# Reading an Antibody Interface on Ribosome-Associated Protein

Target, ribosome-associated protein (possibly one domain of it): MSIGDDMIRLGQFLKLADVVEAGSAVKEVLASGTVRVNGEVETRRGRQLRPGDEVTLPGEQLRVG

Starting antibody Fv, heavy-chain then light-chain variable domain: VH: QVQLVQSGAEVKKPGSSVKVSCKASGGSFRNSPFSWVRQAPGQGLEWMGWILPLVGTTNYAQKFQGRVIITADESSNTAYMELNSLKSEDTAVYYCAKSILTIPLGRDGYTPELKTIWGQGTMVTVSS VL: DIVLTQTPLSLPVSLGDQASISCRSSQSLVDRYFKTSHHWYLQKPGQSPKLLIYKVSNRASGVPDRFSGSGSGTDFTLKISRVEAEDLGVYFCSQESGEGGTTFGAGTKLELK

Predicted structure:
Amino acid sequence: MSIGDDMIRLGQFLKLADVVEAGSAVKEVLASGTVRVNGEVETRRGRQLRPGDEVTLPGEQLRVG
Amino acid sequence: QVQLVQSGAEVKKPGSSVKVSCKASGGSFRNSPFSWVRQAPGQGLEWMGWILPLVGTTNYAQKFQGRVIITADESSNTAYMELNSLKSEDTAVYYCAKSILTIPLGRDGYTPELKTIWGQGTMVTVSS
Amino acid sequence: DIVLTQTPLSLPVSLGDQASISCRSSQSLVDRYFKTSHHWYLQKPGQSPKLLIYKVSNRASGVPDRFSGSGSGTDFTLKISRVEAEDLGVYFCSQESGEGGTTFGAGTKLELK
């Protein structure tokens, strides 16, 4: 997977953060409504993230640096 | 840059309640889960639960279910842990904590970096 | 619930020794969707715990390279290649998931002989 200097897609981000059991779980995790980007529920694995964006899981905070 | 500052030590009688505060400065308060962990004198760490302030969702350790209430006040950037029906074995230092996992973008930028932030701890002594 | 068993509970050393601490989890999967993470902390007397190793093998910022972590499944190990005085204290392993909770091991006290 290629990641540019200024963006990463949410599905790839969750896999790189090593917070999902498998890449195949990404769709189900997002569809469940438990993932938020900058406070808003996000269900699209293609959502673009940029430095400073915050991804919130029920018990964990992730940040794009 | 993120700091967690807790309320001061308390001495309590058995059967009473205690409410410990944890004020956050720096970083995002409402998007950041807060955990509470205690440590009795000479003992190990014991996780009590967490709260996500944005929605008020909590998760409590089974041992404390029914006795612990974790809340958050976004207007003051403060999380609270209340423990009811205190017993002598609840004598402990109570910590609030949070973690932030940063995934940097760029050529060096795929290695996640985890930072943990702990409050200074609040001693709660339960004695008659 | 997950139980983390640390061995040994007390580890007497001389300065310059190698040290090895084991953490065994009662189960490897806690959550259907979220991956469980394994961390190591050091707590010195009178201080809050400090992160040493996160996600099995990654050193936290400022942690010397004499500390290393390894493991998979249910068995995890922390090693110190040459113990220094500032390494003395109590080491805790932990296991966390994004939807579940946190479990700590009982601790291993690294102390001088």

Residues are numbered sequentially along each chain shown. The structures and the binding verdicts here all come from computational prediction; nothing was measured.

The site combines a greasy patch, including target Phe13, Leu16, Ala17, Val29 and Leu62, with an exposed strand running from Gln61 to Gly65. Acidic residues such as Asp18, Glu21, Glu28, Glu54 and Glu60 lie around it. In the starting model, heavy-chain Leu101, Ile103 and Leu105 in CDR-H3 pair with the strand through their backbones while their side chains cover hydrophobic target residues. Light-chain Phe34 packs against target Val29, Leu57 and Pro58, and light-chain Lys35 forms a salt bridge with target Asp18.

Each candidate below is compared with the parent, the best design so far.

## 1. Heavy-chain Leu52→Phe and light-chain Ser37→His

What happens when a CDR-H2 leucine becomes a larger aromatic and a CDR-L1 serine becomes histidine?

Computed binding goes down sharply, so the parent stays. Heavy-chain Leu52 packs on target Thr56; Phe52 packs on Arg36 instead. Light-chain Ser37 has no steady target contact, while His37 reaches Glu60. Nearby, heavy-chain Ser32 loses its hydrogen bond to Gln61. The new contacts may not repay those lost, though the pair cannot be separated.

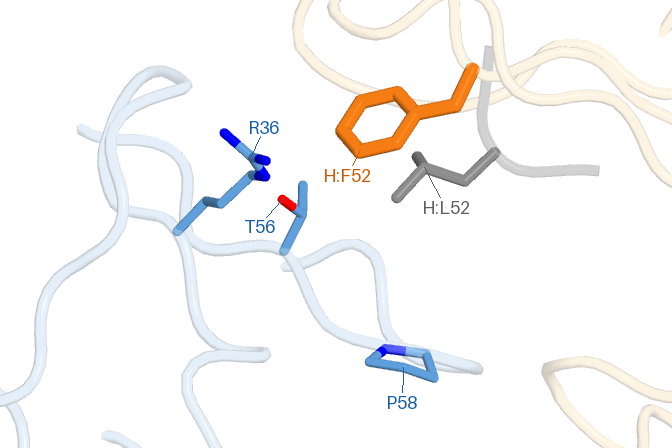
Heavy-chain Leu52→Phe, with the old side chain in gray, the new one in orange, and target Arg36, Thr56 and Pro58 in blue. These views use one predicted model apiece and draw its polar contacts as dashes; the discussion ignores those that don't recur across predictions.

## 2. Heavy-chain Ser32→Gly and Ile103→Pro

Can CDR-H1 give up a small polar side chain while CDR-H3 takes a proline?

The predicted effect is strongly negative, and the parent is kept. Ser32 hydrogen-bonds to target Gln61; Ile103 packs on Phe13 and Ala17 and shares backbone hydrogen bonds with Arg63 and Gly65. The candidate's placement is too uncertain for its new contacts to be read. One likely factor is that proline lacks the backbone hydrogen available to other residues for such bonds.

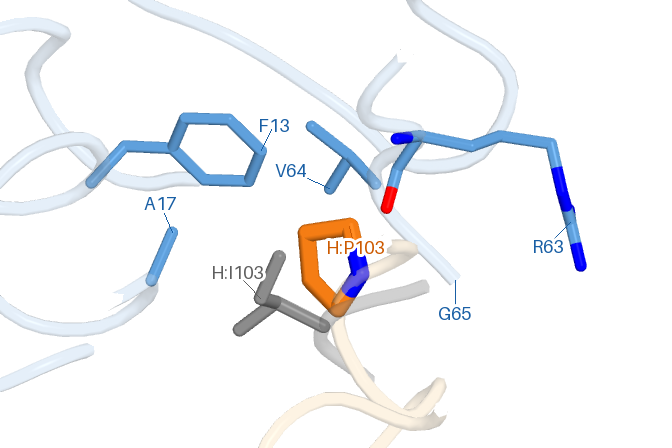
Heavy-chain Ile103→Pro, with the variant laid onto the earlier design's pose, near target Phe13, Ala17, Arg63, Val64 and Gly65.

## 3. Heavy-chain Ile100→Leu and light-chain Phe34→Met

Does it matter if a CDR-H3 isoleucine becomes leucine and a CDR-L1 phenylalanine becomes methionine?

Computed binding is essentially unchanged, and the parent remains in place. Heavy-chain Leu100 packs on target Gln61, Leu62 and Arg63, where Ile100 only grazes Gln61 and Arg63. Light-chain Met34 keeps Val29 but gives up Leu57 and Pro58. Gains on one chain may offset losses on the other.

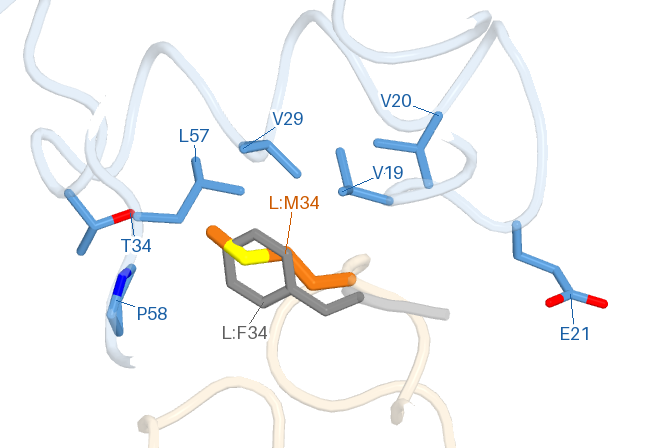
Light-chain Phe34→Met, with the surrounding target residues including Val29, Leu57 and Pro58.

## 4. Light-chain Arg32→Lys and Phe34→Trp

What if CDR-L1 position 34 takes a larger aromatic, while its neighbor at 32 swaps one positive charge for another?

This candidate is predicted to improve binding, and it becomes the parent. Phe34 packs on target Val29, Leu57 and Pro58. Trp34 keeps the first two and adds Val19, Val20 and Val35, though it loses Pro58. Lys32 merely skims Glu21, where Arg32 has no steady contact. The broad aromatic surface of tryptophan probably suits this valine-rich patch, but the two mutations arrive together.

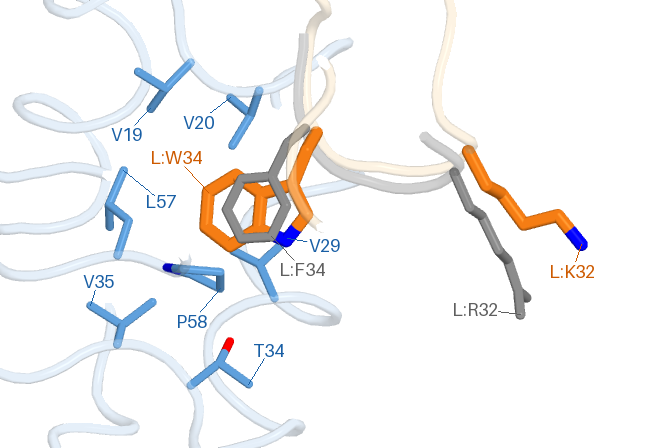
Light-chain Phe34→Trp and Arg32→Lys, near target Val19, Val20, Val29, Val35, Leu57 and Pro58.

## 5. Heavy-chain Asn31→Asp and Thr102→Gly

Would a negative charge in CDR-H1 be tolerated, alongside a glycine in CDR-H3?

A large predicted loss follows, leaving the parent unchanged. Asn31 hydrogen-bonds to target Glu54 through its side chain and to Thr56 through its backbone. Asp31 loses both bonds and lies only at the fringe of Glu54, Gln61 and Arg63. Thr102, at the edge of Arg63 and Gly65, becomes a glycine without steady contact. Repulsion between Asp31 and the like-charged Glu54 is a plausible contributor.

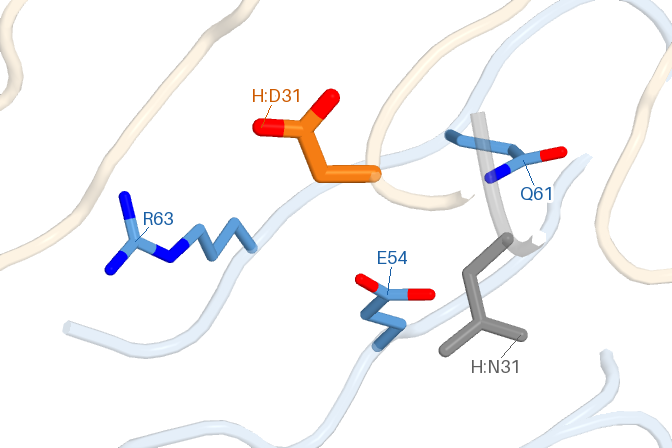
Heavy-chain Asn31→Asp, with the old binder laid onto the new pose, near target Glu54, Gln61 and Arg63.

## 6. Heavy-chain Leu101→Trp and Pro104→Leu

Can CDR-H3 use a much larger side chain at 101 and a leucine at 104?

The mutations are predicted to impair binding, so the parent carries on. Leu101 packs on target Ala17 and Leu62 and shares backbone hydrogen bonds with Gln61 and Arg63. Trp101 retains Leu62 and the Arg63 bond but loses Ala17 and the Gln61 bond. Leu104 does gain packing on Gly65. Tryptophan may simply be too bulky for the space leucine fills.

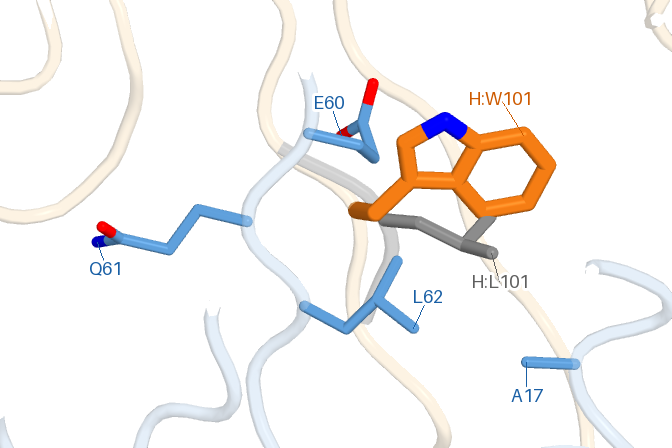
Heavy-chain Leu101→Trp, near target Ala17, Glu60, Gln61 and Leu62.

## 7. Heavy-chain Val55→Asn and Leu101→Val

What if position 101 becomes smaller instead, while CDR-H2 gains a polar residue?

Binding is computed to be much weaker, and the parent holds its place. Val101 preserves both backbone hydrogen bonds and the packing on target Leu62, but no longer reaches Ala17. At 55, valine and asparagine alike only skirt Arg36. Valine's shorter side chain could account for the lost Ala17 contact, though not necessarily for the whole drop.

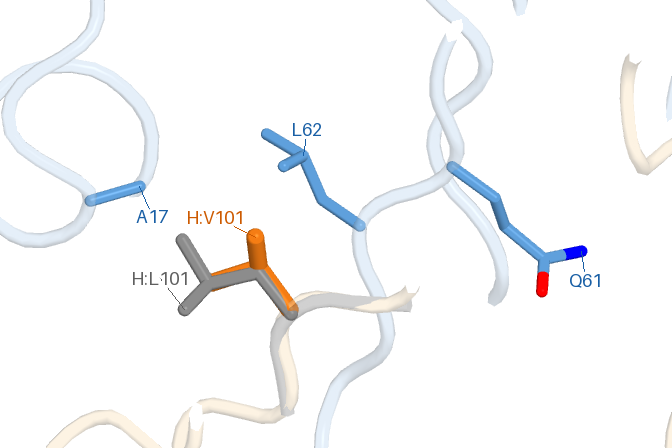
Heavy-chain Leu101→Val, near target Ala17, Gln61 and Leu62.

## 8. Heavy-chain Tyr110→Leu and Glu113→Asp

How much depends on two residues farther along CDR-H3?

Very little, it seems: predicted binding is about level, and the parent is retained. Tyr110 packs on target Leu16, a contact Leu110 does not keep. Neither Glu113 nor Asp113 touches the target steadily. Elsewhere, heavy-chain Arg107 gains a salt bridge with Asp6 while Leu105 loses its backbone bond with Gly65, changes that may roughly cancel.

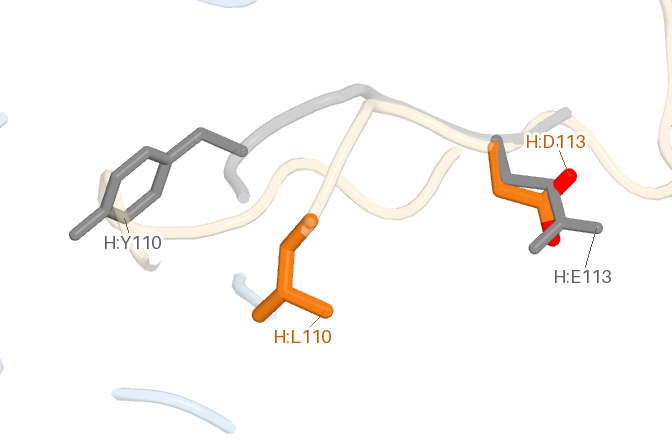
Heavy-chain Tyr110→Leu and Glu113→Asp, with the old binder laid onto the new pose and no target residue close enough to be drawn.

## 9. Heavy-chain Thr102→Leu and Ile103→Thr

What becomes of CDR-H3 when a polar residue turns greasy and its greasy neighbor turns polar?

The predicted loss is large, and the parent stays. In it, Ile103 packs on target Phe13, Leu16 and Ala17 and shares backbone bonds with Arg63 and Gly65, while Thr102 sits at the margin of the same strand. The new model offers no dependable placement, so its contacts cannot be compared. Threonine's polar group is probably a poorer match for the greasy pocket under 103.

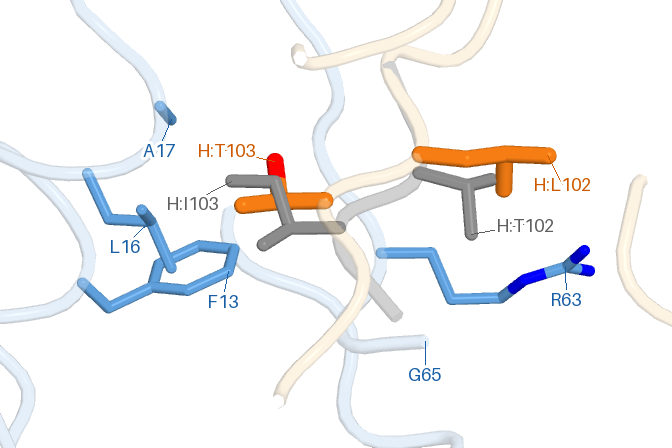
Heavy-chain Ile103→Thr and Thr102→Leu, near target Phe13, Leu16, Ala17, Arg63 and Gly65.

## 10. Heavy-chain Ile103→Val and light-chain Leu29→Gly

Does trimming a little from the CDR-H3 pocket residue matter, with a CDR-L1 leucine cut back to glycine?

Computed binding goes up, and this candidate becomes the parent. Val103 keeps every listed contact of Ile103: packing on target Phe13, Leu16 and Ala17, and backbone bonds with Arg63 and Gly65. Light-chain Leu29 only brushes Glu21, and Gly29 touches nothing steadily. These contacts do not explain the gain, nor show which mutation brings it.

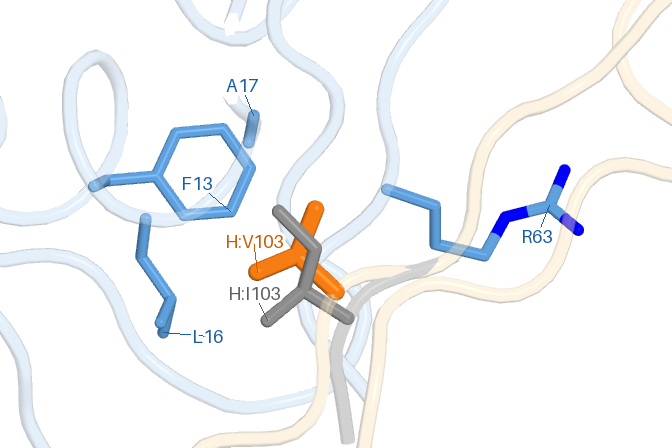
Heavy-chain Ile103→Val, near target Phe13, Leu16, Ala17 and Arg63.

## 11. Heavy-chain Ser32→Thr and light-chain Lys55→Tyr

Can CDR-H1 accept a slightly larger hydroxyl residue while CDR-L2 trades lysine for tyrosine?

The predicted effect is negative, and large; the parent is unchanged. Thr32 keeps the hydrogen bond to target Gln61 and adds packing on it. Lys55, however, hydrogen-bonds to the backbone of Asp18, whereas Tyr55 only skims Val19 and Glu60. Losing a positive charge beside an acidic surface may hurt, although the mutations are not tested apart.

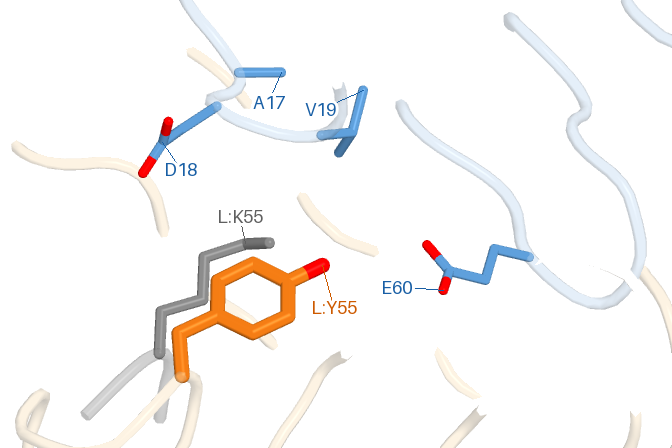
Light-chain Lys55→Tyr, near target Ala17, Asp18, Val19 and Glu60.

## 12. Heavy-chain Leu101→Tyr and light-chain Tyr33→Glu

What if position 101 becomes tyrosine, and a CDR-L1 tyrosine becomes acidic?

The pair is predicted to impair binding, so the parent remains. Tyr101 keeps its packing on target Ala17 and Leu62 and gains a hydrogen bond to the backbone of Ala17, but loses the backbone bond with Gln61. Light-chain Glu33 gives up Tyr33's backbone bond with Glu21 and its packing on Val29, while staying against Ala25 and Glu28. Two like charges, Glu33 and target Glu28, are probably unfavorable neighbors.

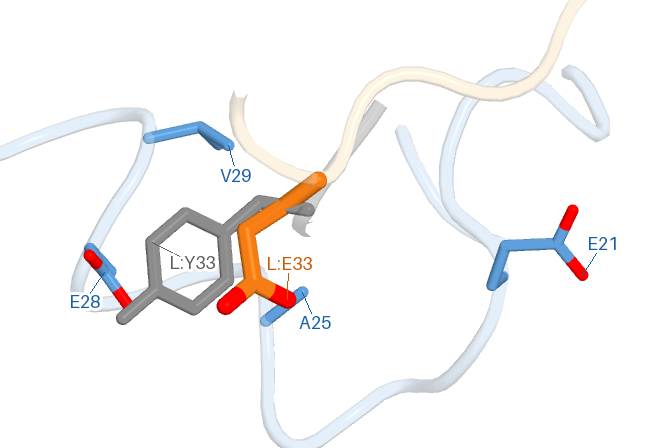
Light-chain Tyr33→Glu, near target Glu21, Ala25, Glu28 and Val29.

## 13. Heavy-chain Asn31→Thr and Leu101→Asp

Can the leucine position in CDR-H3 take a charge, with threonine placed in CDR-H1?

Predicted binding falls heavily, and the parent is kept. Asn31 bonds to target Glu54 and, through its backbone, to Thr56; Leu101 packs on Ala17 and Leu62 and pairs with the strand. No trustworthy arrangement emerges for the candidate, so neither replacement's contacts can be read. A charged aspartate is likely a poor substitute for leucine against greasy residues.

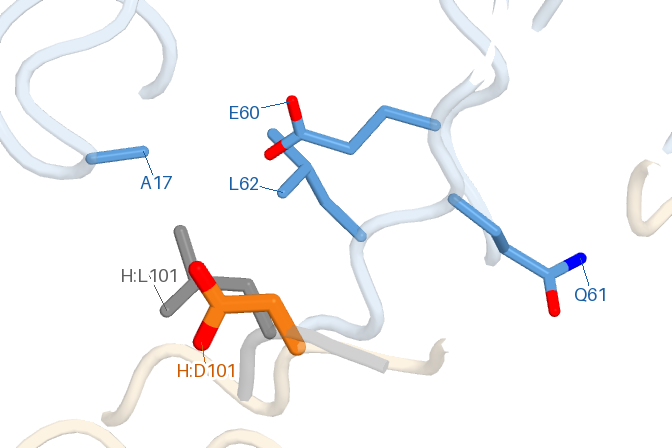
Heavy-chain Leu101→Asp, near target Ala17, Glu60, Gln61 and Leu62.

## 14. Heavy-chain Leu101→Glu and light-chain Glu99→Arg

Does a longer acid fare differently at 101, if CDR-L3 also reverses a charge?

Again a strong predicted loss, and the parent survives. Glu101 preserves both backbone bonds and the packing on target Leu62, but loses Ala17 and lies close to the like-charged Glu60. Light-chain Glu99 packs on Pro58; Arg99 scarcely meets it. Hydrogen bonds from heavy-chain Ser28 to Glu54 and Ser32 to Gln61 also vanish. Repulsion from Glu60 is a reasonable partial explanation.

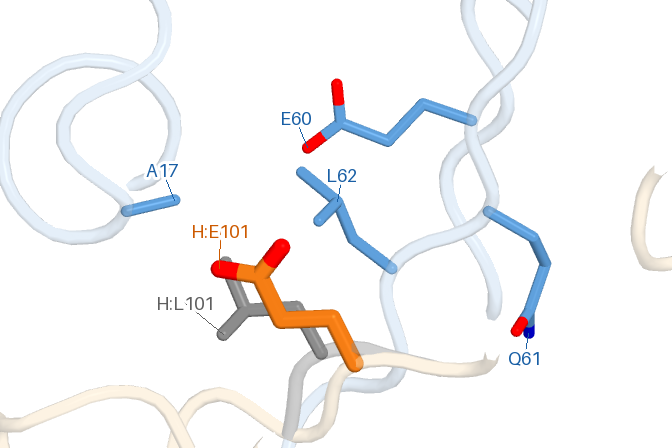
Heavy-chain Leu101→Glu, near target Ala17, Glu60, Gln61 and Leu62.

## 15. Heavy-chain Pro33→Phe and Leu52→Phe

What do two phenylalanines do together, one in CDR-H1 and one in CDR-H2?

They bring a predicted gain, and the candidate becomes the parent. Pro33 packs on target Gly59, Glu60 and Gln61; Phe33 spreads over Thr56, Leu57, Pro58, Gly59 and Glu60. Phe52 keeps Leu52's contact with Thr56 and adds Arg36. The hydrogen bonds from Ser28 to Glu54 and from the Asn31 backbone to Thr56 are lost. Wider aromatic coverage may outweigh them. Phe52 also appears in the losing pair with light-chain His37, so its effect seems to depend on its company.

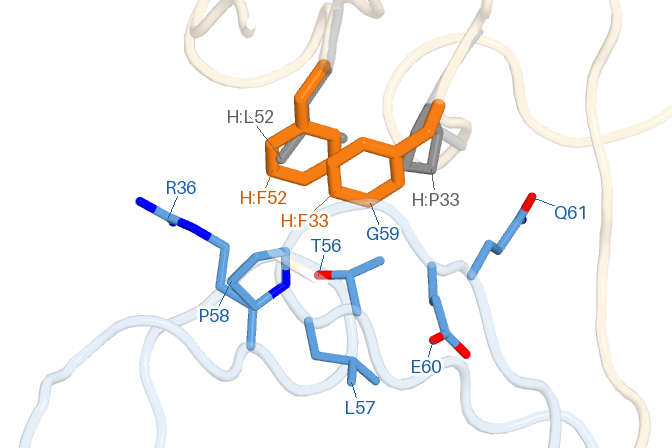
Heavy-chain Pro33→Phe and Leu52→Phe, near target Arg36, Thr56, Leu57, Pro58, Gly59, Glu60 and Gln61.

## 16. Heavy-chain Val103→Arg and light-chain Tyr33→Phe

Will the CDR-H3 pocket hold an arginine, while a CDR-L1 tyrosine loses its hydroxyl?

Binding is predicted to be far weaker, and the parent stays put. Light-chain Phe33 reproduces all of Tyr33's listed contacts with target Glu21, Ala25, Glu28 and Val29. Heavy-chain Arg103 keeps its backbone bonds and Phe13 but loses Leu16 and Ala17, and neighboring Leu101 also loses Ala17. A long, charged side chain probably sits badly in this greasy pocket.

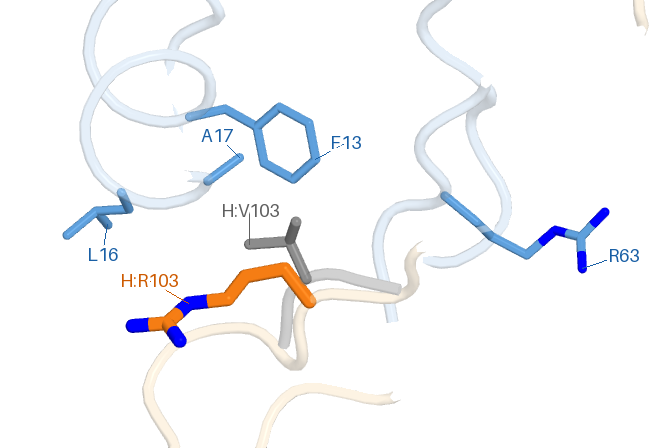
Heavy-chain Val103→Arg, near target Phe13, Leu16, Ala17 and Arg63.

## 17. Heavy-chain Ile100→Gly and Val103→Ile

What if isoleucine returns at 103 while position 100 loses its side chain?

Computed binding drops steeply, so the parent is retained. Ile103 has the same listed contacts as Val103. Ile100 packs on target Gln61 and Arg63, whereas Gly100 just grazes Gln61, and Leu101 loses Ala17. The missing side chain at 100 may matter, but the pairing leaves each mutation's share open.

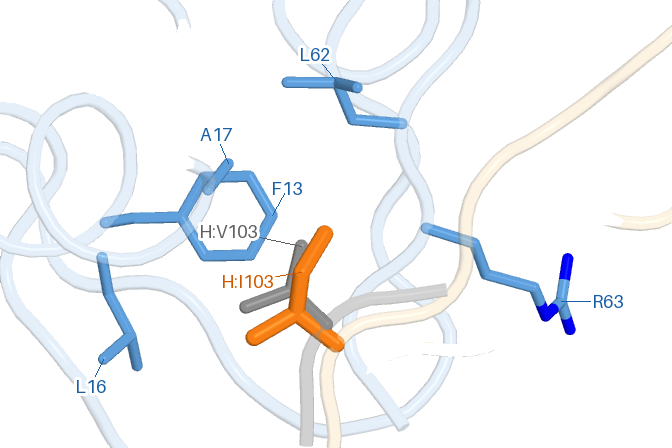
Heavy-chain Val103→Ile, near target Phe13, Leu16, Ala17, Leu62 and Arg63.

## 18. Light-chain Trp34→Gly and Thr36→Ser

How does CDR-L1 manage without its large aromatic, and with a smaller hydroxyl residue at 36?

Poorly, by prediction: the loss is large, and the parent is kept. Trp34 packs on target Val19, Val20, Val29, Val35, Leu57 and Pro58; Gly34 lies only at the edge of Val19 and Val29. Light-chain Tyr33 also shifts, losing its backbone bond with Glu21 and its packing on Ala25 and Glu28. Thr36 merely brushes Glu21, and Ser36 has no steady contact. Removing the broad hydrophobic surface at 34 is the likeliest reason.

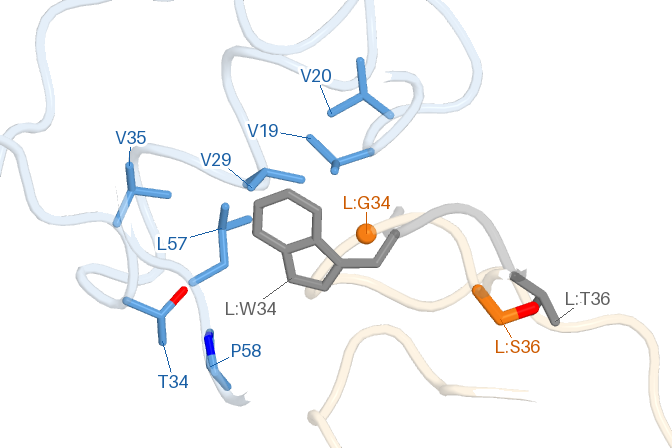
Light-chain Trp34→Gly and Thr36→Ser, near target Val19, Val20, Val29, Val35, Leu57 and Pro58.

## The design that remains

The overall best is the parent that pairs heavy-chain Phe33 and Phe52. It also carries heavy-chain Val103 and light-chain Gly29, Lys32 and Trp34, and its predicted improvement over the start is large.

Final antibody Fv, heavy-chain then light-chain variable domain: VH: QVQLVQSGAEVKKPGSSVKVSCKASGGSFRNSFFSWVRQAPGQGLEWMGWIFPLVGTTNYAQKFQGRVIITADESSNTAYMELNSLKSEDTAVYYCAKSILTVPLGRDGYTPELKTIWGQGTMVTVSS VL: DIVLTQTPLSLPVSLGDQASISCRSSQSGVDKYWKTSHHWYLQKPGQSPKLLIYKVSNRASGVPDRFSGSGSGTDFTLKISRVEAEDLGVYFCSQESGEGGTTFGAGTKLELK

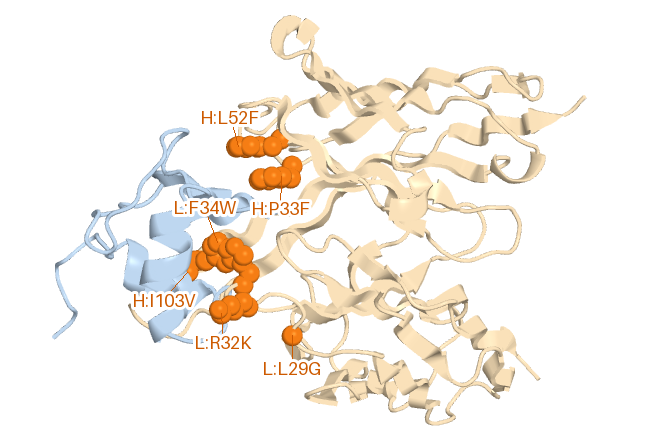
The whole final complex, with the target in pale blue, the binder in pale orange, and side chains that differ from the start as orange spheres.

## What this target wants from a binder

The predictions favor a CDR-H3 that pairs with the target strand and keeps hydrophobic side chains over Phe13, Leu16, Ala17 and Leu62. At heavy-chain 101, leucine outlasts tryptophan, valine, tyrosine, aspartate and glutamate, though each came with another mutation. At 103, a compact hydrophobic residue, currently valine, is favored; proline, threonine and arginine all appear in strongly losing pairs. Isoleucine's standing there is unsettled. Position 100 seems to accept isoleucine or leucine, while glycine is a risk.

On the light chain, a broad aromatic at 34 suits the surface formed by target Val19, Val20, Val29, Val35, Leu57 and Pro58. Tryptophan is favored, methionine looks neutral beside its partner mutation, and glycine is best avoided. Lysines at 35 and 55 suit the area around target Asp18, although 35 was never varied and tyrosine at 55 was tested only in a pair. An acid at 33, beside target Glu28, is unpromising.

On the heavy chain, phenylalanines at 33 and 52 are favored together over the surface from target Thr56 to Glu60 and near Arg36. Asn31 and Ser32 are worth keeping for their hydrogen bonds to Glu54 and Gln61, though their replacements were never tested alone. Overall, the predictions favor greasy side chains over the greasy patch, positive charge near Asp18, and no added acids near Glu28, Glu54 or Glu60.